User: My target is the protein component of ribonuclease P from Pseudomonadota: MNGVPDTQPRSRFPRHKRLLTASDYQRVFQQPQKSGGRALTVLARPSGWELARLGLAIPRKQIRRAVERNRVKRLIRESFRRHQDLLRGLDVVVIGRSELAKKNTQGVFECLENHWRRVSDRCRGRGTC

My starting design is a 92-residue minibinder: QDEDYDLDADTVKPVKLKGIEVIAFSINSNNKIEIYAFIFRERDGKVEIEVYPLVFENNRAKDFTVSLDKNGKYVTVKLGNETKTIPVFEEQ

The predicted pose of the binder on its target:
Amino acid sequence: MNGVPDTQPRSRFPRHKRLLTASDYQRVFQQPQKSGGRALTVLARPSGWELARLGLAIPRKQIRRAVERNRVKRLIRESFRRHQDLLRGLDVVVIGRSELAKKNTQGVFECLENHWRRVSDRCRGRGTC
Amino acid sequence: QDEDYDLDADTVKPVKLKGIEVIAFSINSNNKIEIYAFIFRERDGKVEIEVYPLVFENNRAKDFTVSLDKNGKYVTVKLGNETKTIPVFEEQ
């Protein structure tokens, strides 16, 4: 029973895995590694921390229905949770575009996995932390 | 088909007033300039974030300005001769 309930961080989206402030986002935007497509854009930057952190930008003008925005946010968070080792040490921002709402769940996960790998490789190529 | 974009380095223009902070950056994509304005508001210990993509007809100008009006209700983005105004958290 001395088990610490901290074994759940990889399976949940707690506050310390989120970009929470404008400064958090600003650091990513200044010199990001980038991977973009029709459905979404992923920006990433090494943070100097061991844990990956995620910020979401799902614009209302790109995805007008709240149900659709909430669905894609959930899928992005789930994919992020599944790829913590790949994204270790990175601050990541995902920008949703209108085509994202049209993809089925499998299509979203495949798209995200490709972008996660691309930004991780590019961040490592610049002196992986 | 998913393919690499040419994403230019972005300019971040922070604006802060009365617990509202705005940052914006540009992306050149598909021969247009998109400026993404992030609007942050802190309420009850939580941070709320809205994002507004703004598409500009001018695809040559790279410098833009961001301002918040004195009452904290409108964000203005200017790129070249174009100006776009965004209501902050207008219908919530």
């Amino acid at each position: 029973m001395n088990g610490v309930p901290d074994t759940q961080p990889r399976s949940r989206f707690p506050r310390h895995k989120r970009l929470l402030t404008a400064s958090d986002y600003q650091r990513v935007f200044q010199q990001p590694q980038k991977s973009g497509g029709r459905a979404l854009t992923v920006l990433a930057r090494p943070s100097g921390w061991e844990l990956a952190r995620l910020g979401l930008a799902i614009p209302r003008k790109q995805i007008r229905r709240a149900v659709e925005r909430n669905r894609v946010k959930r899928l992005i968070r789930e994919s992020f949770r599944r790829h913590q080792d790949l994204l270790r040490g990175l601050d990541v921002v995902v920008i949703g575009r209108s085509e994202l709402a049209k993809k089925n769940t499998q299509g979203v996960f495949e798209c995200l996995e490709n972008h996660w790998r691309r930004v991780s490789d590019r961040c490592r190529g610049r002196g992986t932390c | 088909q998913d393919e690499d974009y040419d994403l230019d380095a972005d300019t971040v223009k922070p604006v802060k007033l009365k617990g509202i902070e705005v940052i914006a950056f540009s992306i050149n994509s598909n021969n247009k300039i998109e400026i993404y304005a992030f609007i942050f508001r802190e309420r009850d210990g939580k941070v709320e974030i809205e994002v507004y993509p703004l598409v500009f007809e001018n695809n040559r100008a790279k410098d833009f300005t961001v301002s918040l009006d004195k009452n904290g209700k409108y964000v203005t983005v200017k790129l070249g001769n174009e100006t776009k105004t965004i209501p902050v958290f207008e219908e919530q």

Where does it sit?

Reply: Its sheet covers the target's helical Ala22, Tyr25 and Phe29 and strand residues Ala57 and Ile95. Around this patch, acidic binder residues pair with target arginines. Every structure and binding effect here is computed, not measured.

User: Call the best design so far the parent, replaced only when a mutant beats it. Categorise p.Pro14Ala, p.Glu34Asp and p.Val51Glu together: affinity-enhancing, affinity-reducing or affinity-neutral.

Reply: Predicted affinity-reducing, with no reliable binding arrangement. In the parent, Pro14 grazes target Gln26, Glu34 pairs with target Arg97, and Val51 rests on target Ala57 and Pro59. A charge against that nonpolar pair may be costly, but no substitution is isolated.

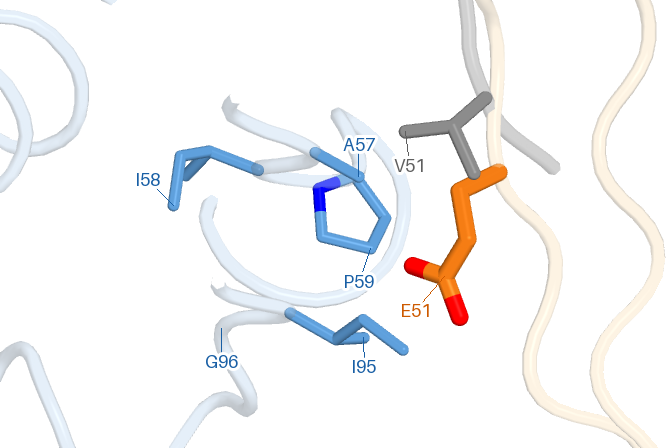
p.Val51Glu near target Ala57, Pro59 and Ile95, with the old side chain gray, the new orange and target residues blue. Each close-up shows one of several predicted models, with close polar atoms joined by dashes; the description keeps to bonds found in a majority of the models.

User: How does p.Ser29Phe alter the interaction?

Reply: The modelled interaction is enhanced, making this the parent. Neither side chain touches the target consistently, while binder Asp4 loses its salt bridge to target Arg122 and binder Tyr5 leaves target Gly37. These contacts don't explain the gain.

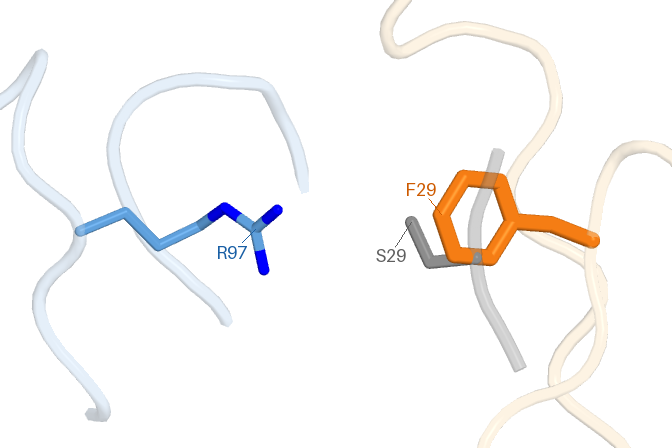
p.Ser29Phe with target Arg97.

User: Rate p.Asp8Ile, p.Val51Phe and p.Tyr52Val as a set: helps, hurts or neutral?

Reply: Neutral, as predicted. Phe51 keeps target Ala57 and Pro59 and adds Ile95, but positions 8 and 52 let go of target Lys34 and Lys61, respectively. Binder Leu7 trades its backbone hydrogen bond to target Lys34 for contact with target Pro32. Gains and losses may cancel.

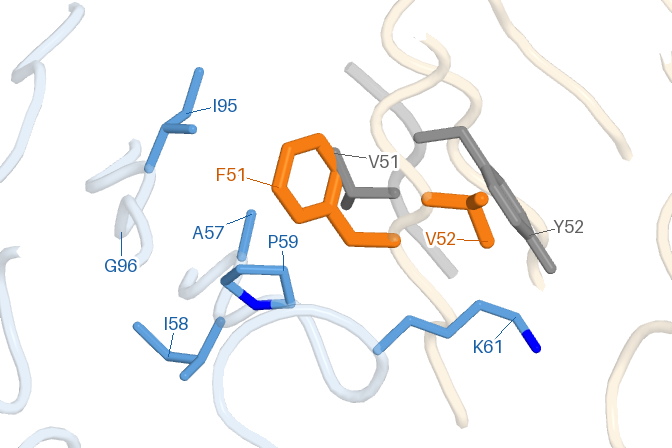
p.Val51Phe and p.Tyr52Val with target Ala57, Pro59, Lys61 and Ile95.

User: Do p.Val12Trp, p.Ile23Leu and p.Val47Phe improve complementarity?

Reply: No, predicted binding is essentially unchanged. Position 12 loses target Phe29 and Gln30, and position 23 loses target Ala22. In possible compensation, Phe47 reaches beyond target Leu20 to Thr21 and Tyr25, and binder Asp2 pairs with target Arg118.

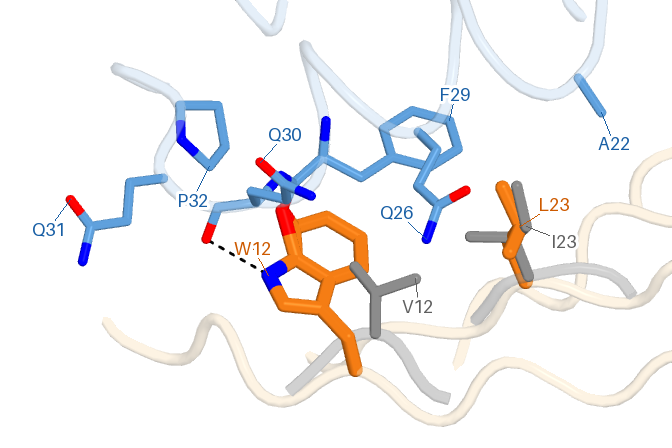
p.Ile23Leu and p.Val12Trp with target Ala22, Gln26, Phe29 and Gln30.

User: I'm deciding whether to order p.Glu21Arg. Does it bind better or worse than the parent?

Reply: Neither; it's expected to be about the same. Both side chains lie against target Ala22, and arginine adds a hydrogen bond to target Ser23. Either charge seems tolerated here.

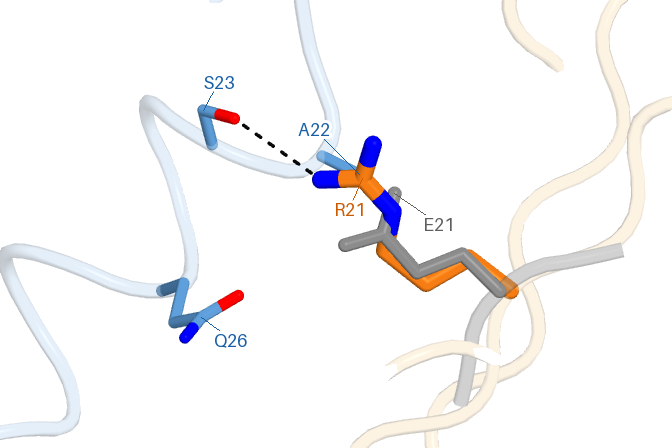
p.Glu21Arg with target Ala22, Ser23 and Gln26.

User: Categorise the effect of p.Phe40Val on affinity.

Reply: Strongly affinity-reducing, by prediction. The parent's ring covers target Ala22 and Tyr25, whereas the mutant has no dependable placement. Valine is hydrophobic too, but probably too short to span that helix surface.

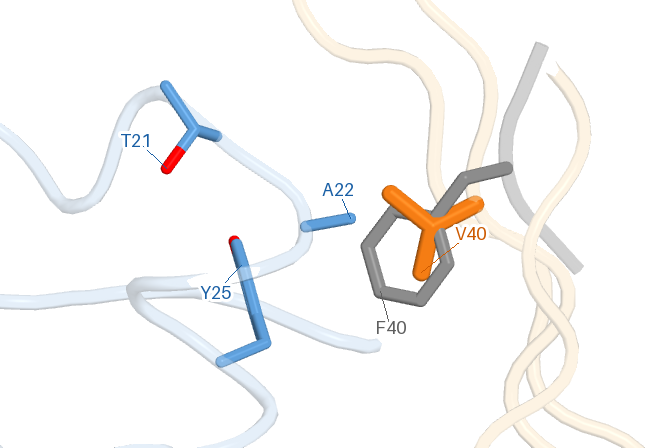
p.Phe40Val with target Thr21, Ala22 and Tyr25.

User: State how p.Glu34Trp, p.Phe38Arg and p.Phe40Glu alter the interaction.

Reply: The computed interaction is greatly diminished, and no convincing complex forms. The substitutions remove target Arg97's acidic partner and put charges where rings cover target Ala22, Tyr25, Phe29, Ala57 and Ile95. Burying charges is usually costly, though the blame can't be apportioned.

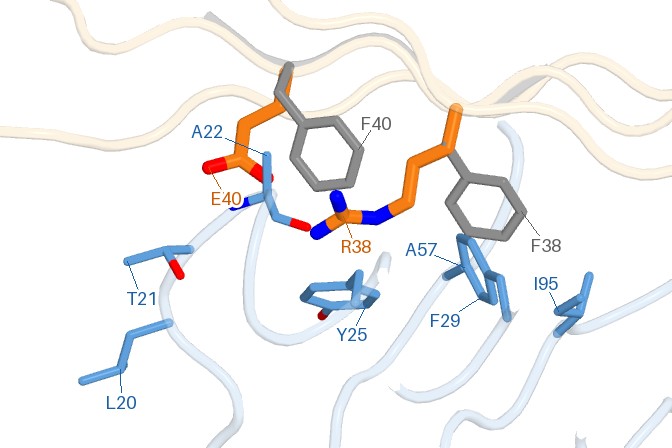
p.Phe38Arg and p.Phe40Glu laid onto the parent's pose, with target Ala22, Tyr25, Phe29 and Ile95.

User: Do p.Asp4Glu, p.Tyr5Leu and p.Phe25Val help, hurt or neither?

Reply: They help predicted binding and are carried forward. Glu4 brushes target Gly36, where aspartate has no stable contact. Leu5 only skims target Gly36 and Arg122, losing tyrosine's hydrogen bond to target Thr41. Val25 keeps target Phe29 but loses Leu43. These mostly lighter contacts leave the improvement unexplained.

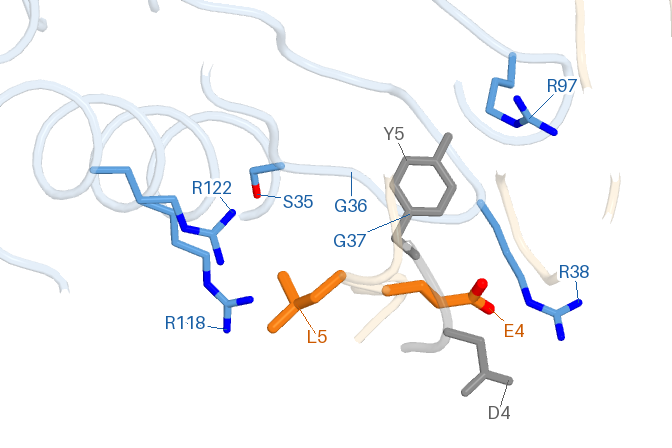
p.Tyr5Leu and p.Asp4Glu with target Gly36, Arg118 and Arg122.

User: Does p.Phe38Val improve the fit?

Reply: No, modelled binding worsens. Phenylalanine bridges target Tyr25, Phe29, Ala57 and Ile95; valine retains only Ile95, and the binder sits differently. The ring's reach from helix to sheet probably helps hold the orientation.

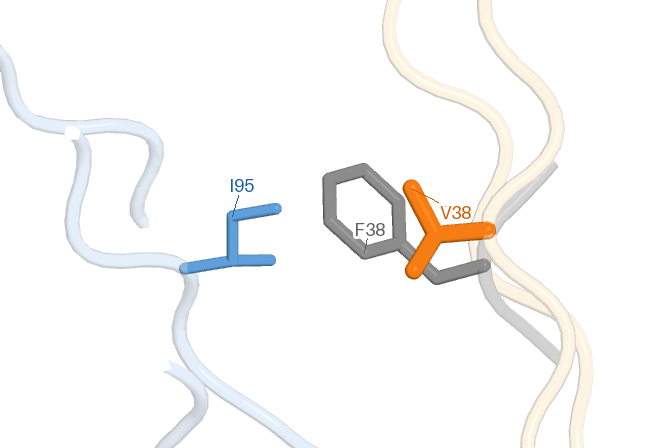
p.Phe38Val with target Ile95, the parent laid onto the new pose.

User: Would a mutant with p.Glu3Tyr, p.Phe40Tyr and p.Ile49Phe be a better or worse one to order?

Reply: Much worse; predicted binding drops sharply. Position 3 loses its salt bridge to target Arg118. The binder is repositioned, with residues 40 and 49 leaving target Tyr25 for the area around target Thr41. No single substitution can be blamed.

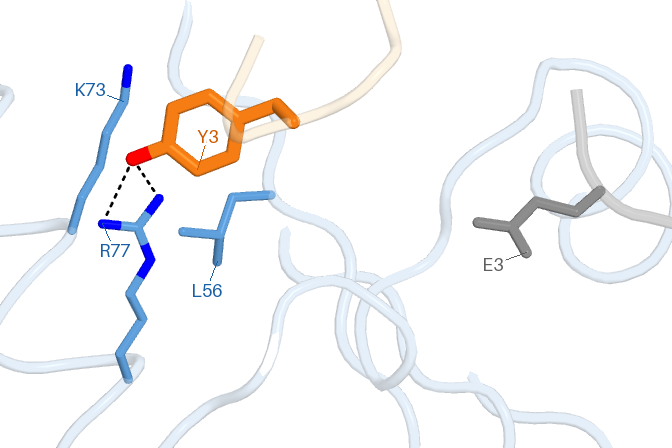
p.Glu3Tyr with target Leu56, Lys73 and Arg77, the parent laid onto the new pose.

User: Categorise p.Asp8Met, p.Val25Tyr and p.Phe40Tyr together.

Reply: Predicted to be strongly affinity-reducing, with no trustworthy placement. In the parent, Asp8 grazes target Lys34, Val25 meets target Phe29, and Phe40 covers target Thr21, Ala22 and Tyr25. Both Tyr40 mutants fare badly, so its hydroxyl is suspect, though never tested alone.

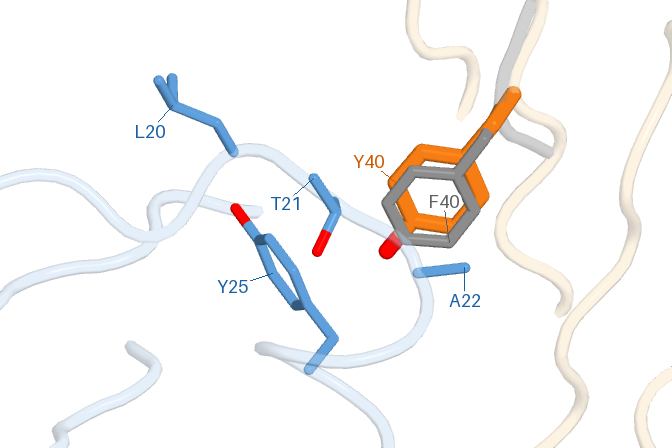
p.Phe40Tyr laid onto the parent's pose, with target Thr21, Ala22 and Tyr25.

User: How does the p.Leu7Tyr substitution alter the interaction?

Reply: It leaves the modelled interaction about the same. Packing shifts from target Lys34 and Ser35 to Gly36 and Thr41, with a new hydrogen bond to the target's Gly37 backbone. The binder's backbone bond to target Lys34 persists, suggesting an adaptable loop.

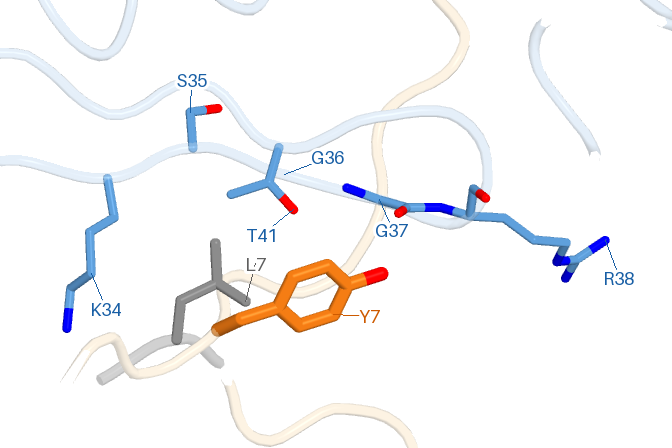
p.Leu7Tyr with target Lys34, Gly36, Gly37 and Thr41.

User: Rate p.Glu50Tyr: helps, hurts or neutral?

Reply: It helps greatly in the prediction and joins the parent. A salt bridge to target Arg60 gives way to a glancing touch. Elsewhere, binder Leu5 gains a backbone-to-backbone hydrogen bond with target Gly36 and contact with Gly37, binder Thr11 hydrogen-bonds to target Gln26, and binder Leu7 loses its bond to target Lys34. The benefit may come indirectly from this rearrangement.

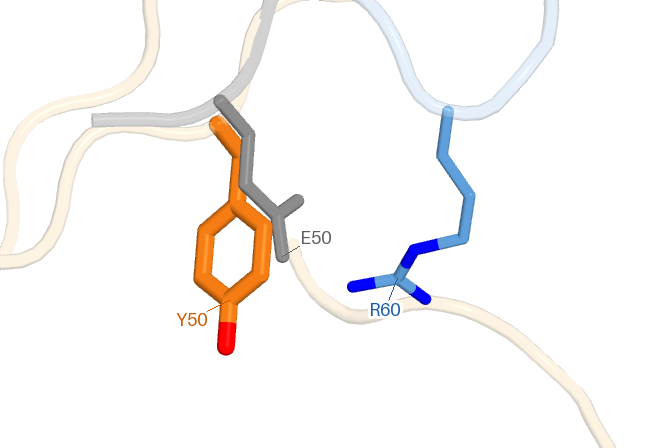
p.Glu50Tyr with target Arg60.

User: Does p.Val47Thr improve complementarity?

Reply: No, computed binding is about level. Valine only brushes target Leu20, and the similarly sized threonine makes no lasting contact, so little seems at stake.

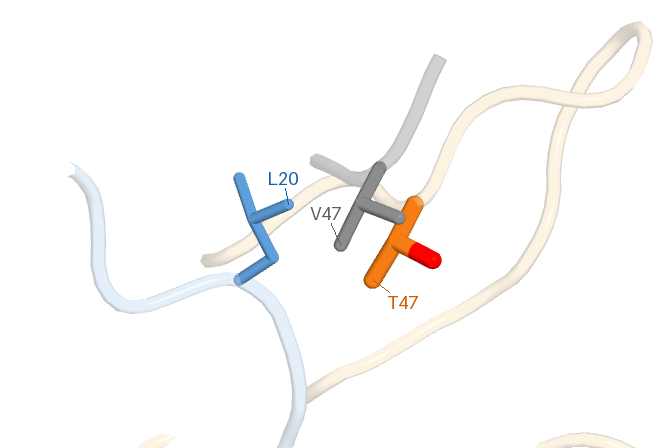
p.Val47Thr with target Leu20.

User: If I order p.Asp8Glu, should I expect better or worse binding?

Reply: Neither; the prediction is about the same. Both acids just reach target Lys34, so the extra length apparently adds nothing.

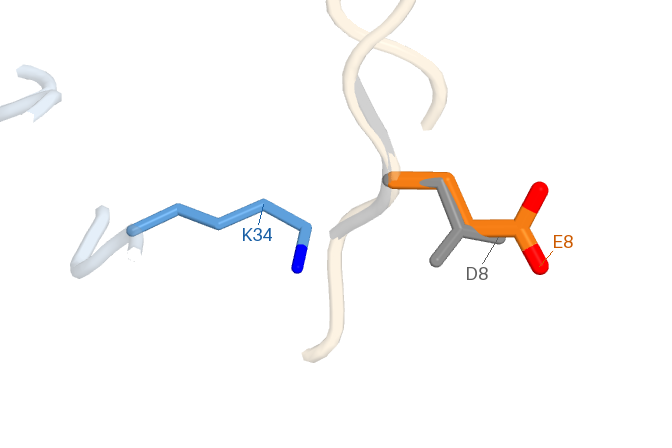
p.Asp8Glu with target Lys34.

User: Categorise p.Phe40Leu.

Reply: Strongly affinity-reducing, as modelled. The binder shifts, and leucine lies against target Arg97 instead of Thr21, Ala22 and Tyr25. As with valine, hydrophobicity seems insufficient without the broad, flat ring.

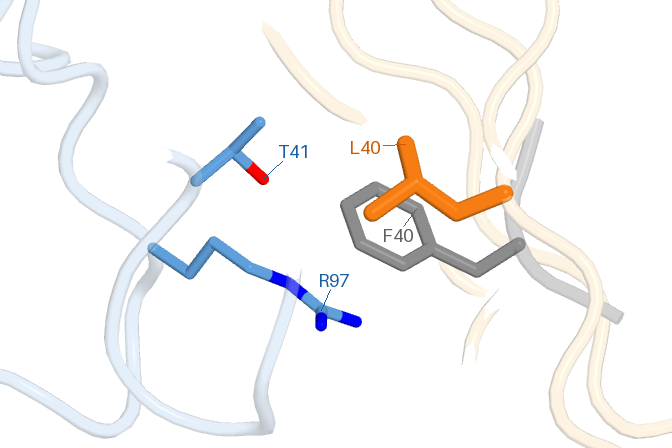
p.Phe40Leu with target Thr41 and Arg97, the parent laid onto the new pose.

User: State how p.Glu3Pro, p.Leu7Val and p.Ile49Met alter the interaction.

Reply: The predicted interaction is enhanced, and all are kept. Their contacts change little: Pro3 grazes target Gly36 but no longer Gly37, Val7 keeps target Lys34 and Gly36, and Met49 keeps target Tyr25. Binder Leu5 gains target Arg38 and binder Ile27 gains target Thr41, while binder Val51 loses target Pro59. Proline may steady the loop, but its contribution isn't isolated.

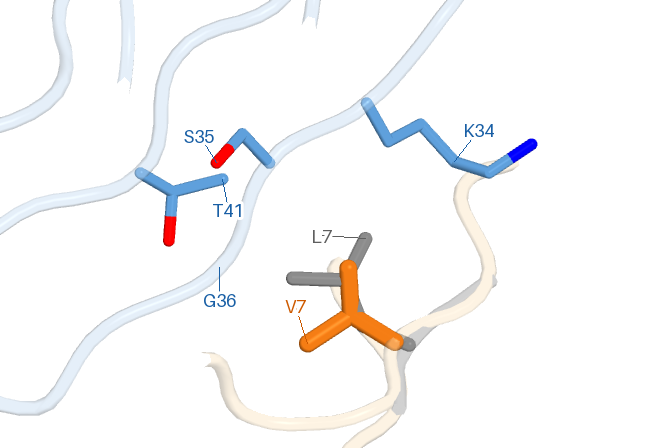
p.Leu7Val with target Lys34, Ser35, Gly36 and Thr41.

User: Which design is best overall?

Reply: That latest mutant: QDPELDVDADTVKPVKLKGIEVIAVSINFNNKIEIYAFIFRERDGKVEMYVYPLVFENNRAKDFTVSLDKNGKYVTVKLGNETKTIPVFEEQ

It carries p.Glu3Pro, p.Asp4Glu, p.Tyr5Leu, p.Leu7Val, p.Phe25Val, p.Ser29Phe, p.Ile49Met and p.Glu50Tyr. It is predicted to bind far better than the start, with a confidently modelled interface.

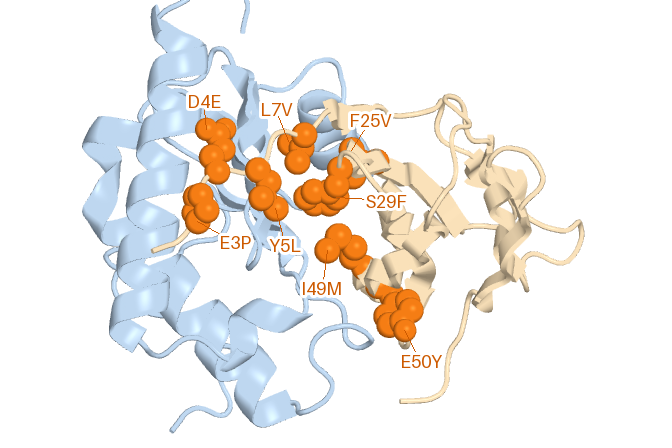
The final complex, target pale blue and binder pale orange, with side chains that differ from the start as orange spheres.

User: What does this target want from a binder?

Reply: The predictions favor a nonpolar sheet face built around binder Phe40, against target Thr21, Ala22 and Tyr25, and binder Phe38, against target Tyr25, Phe29 and Ala57. The binder's hydrophobic Ile23, Val25, Met49 and Val51 complete that patch.

They also favor phenylalanine at binder position 29, which meets target Arg97 in the final model, and tyrosine at 50, whose benefit looks indirect. Binder Leu5 and Val7 follow the target strand around Gly36. At the rim, binder Asp2 pairs with target Lys103, Glu4 with target Arg118 and Arg122, and Glu34 with target Arg97, though none of these acids is tested alone. Binder positions 8, 21 and 47 appear tolerant.

The predictions argue against smaller aliphatic side chains at 38 or 40. Less certainly, since the evidence comes from combined substitutions, they disfavor tyrosine at 40 and charges at 38, 40 or 51.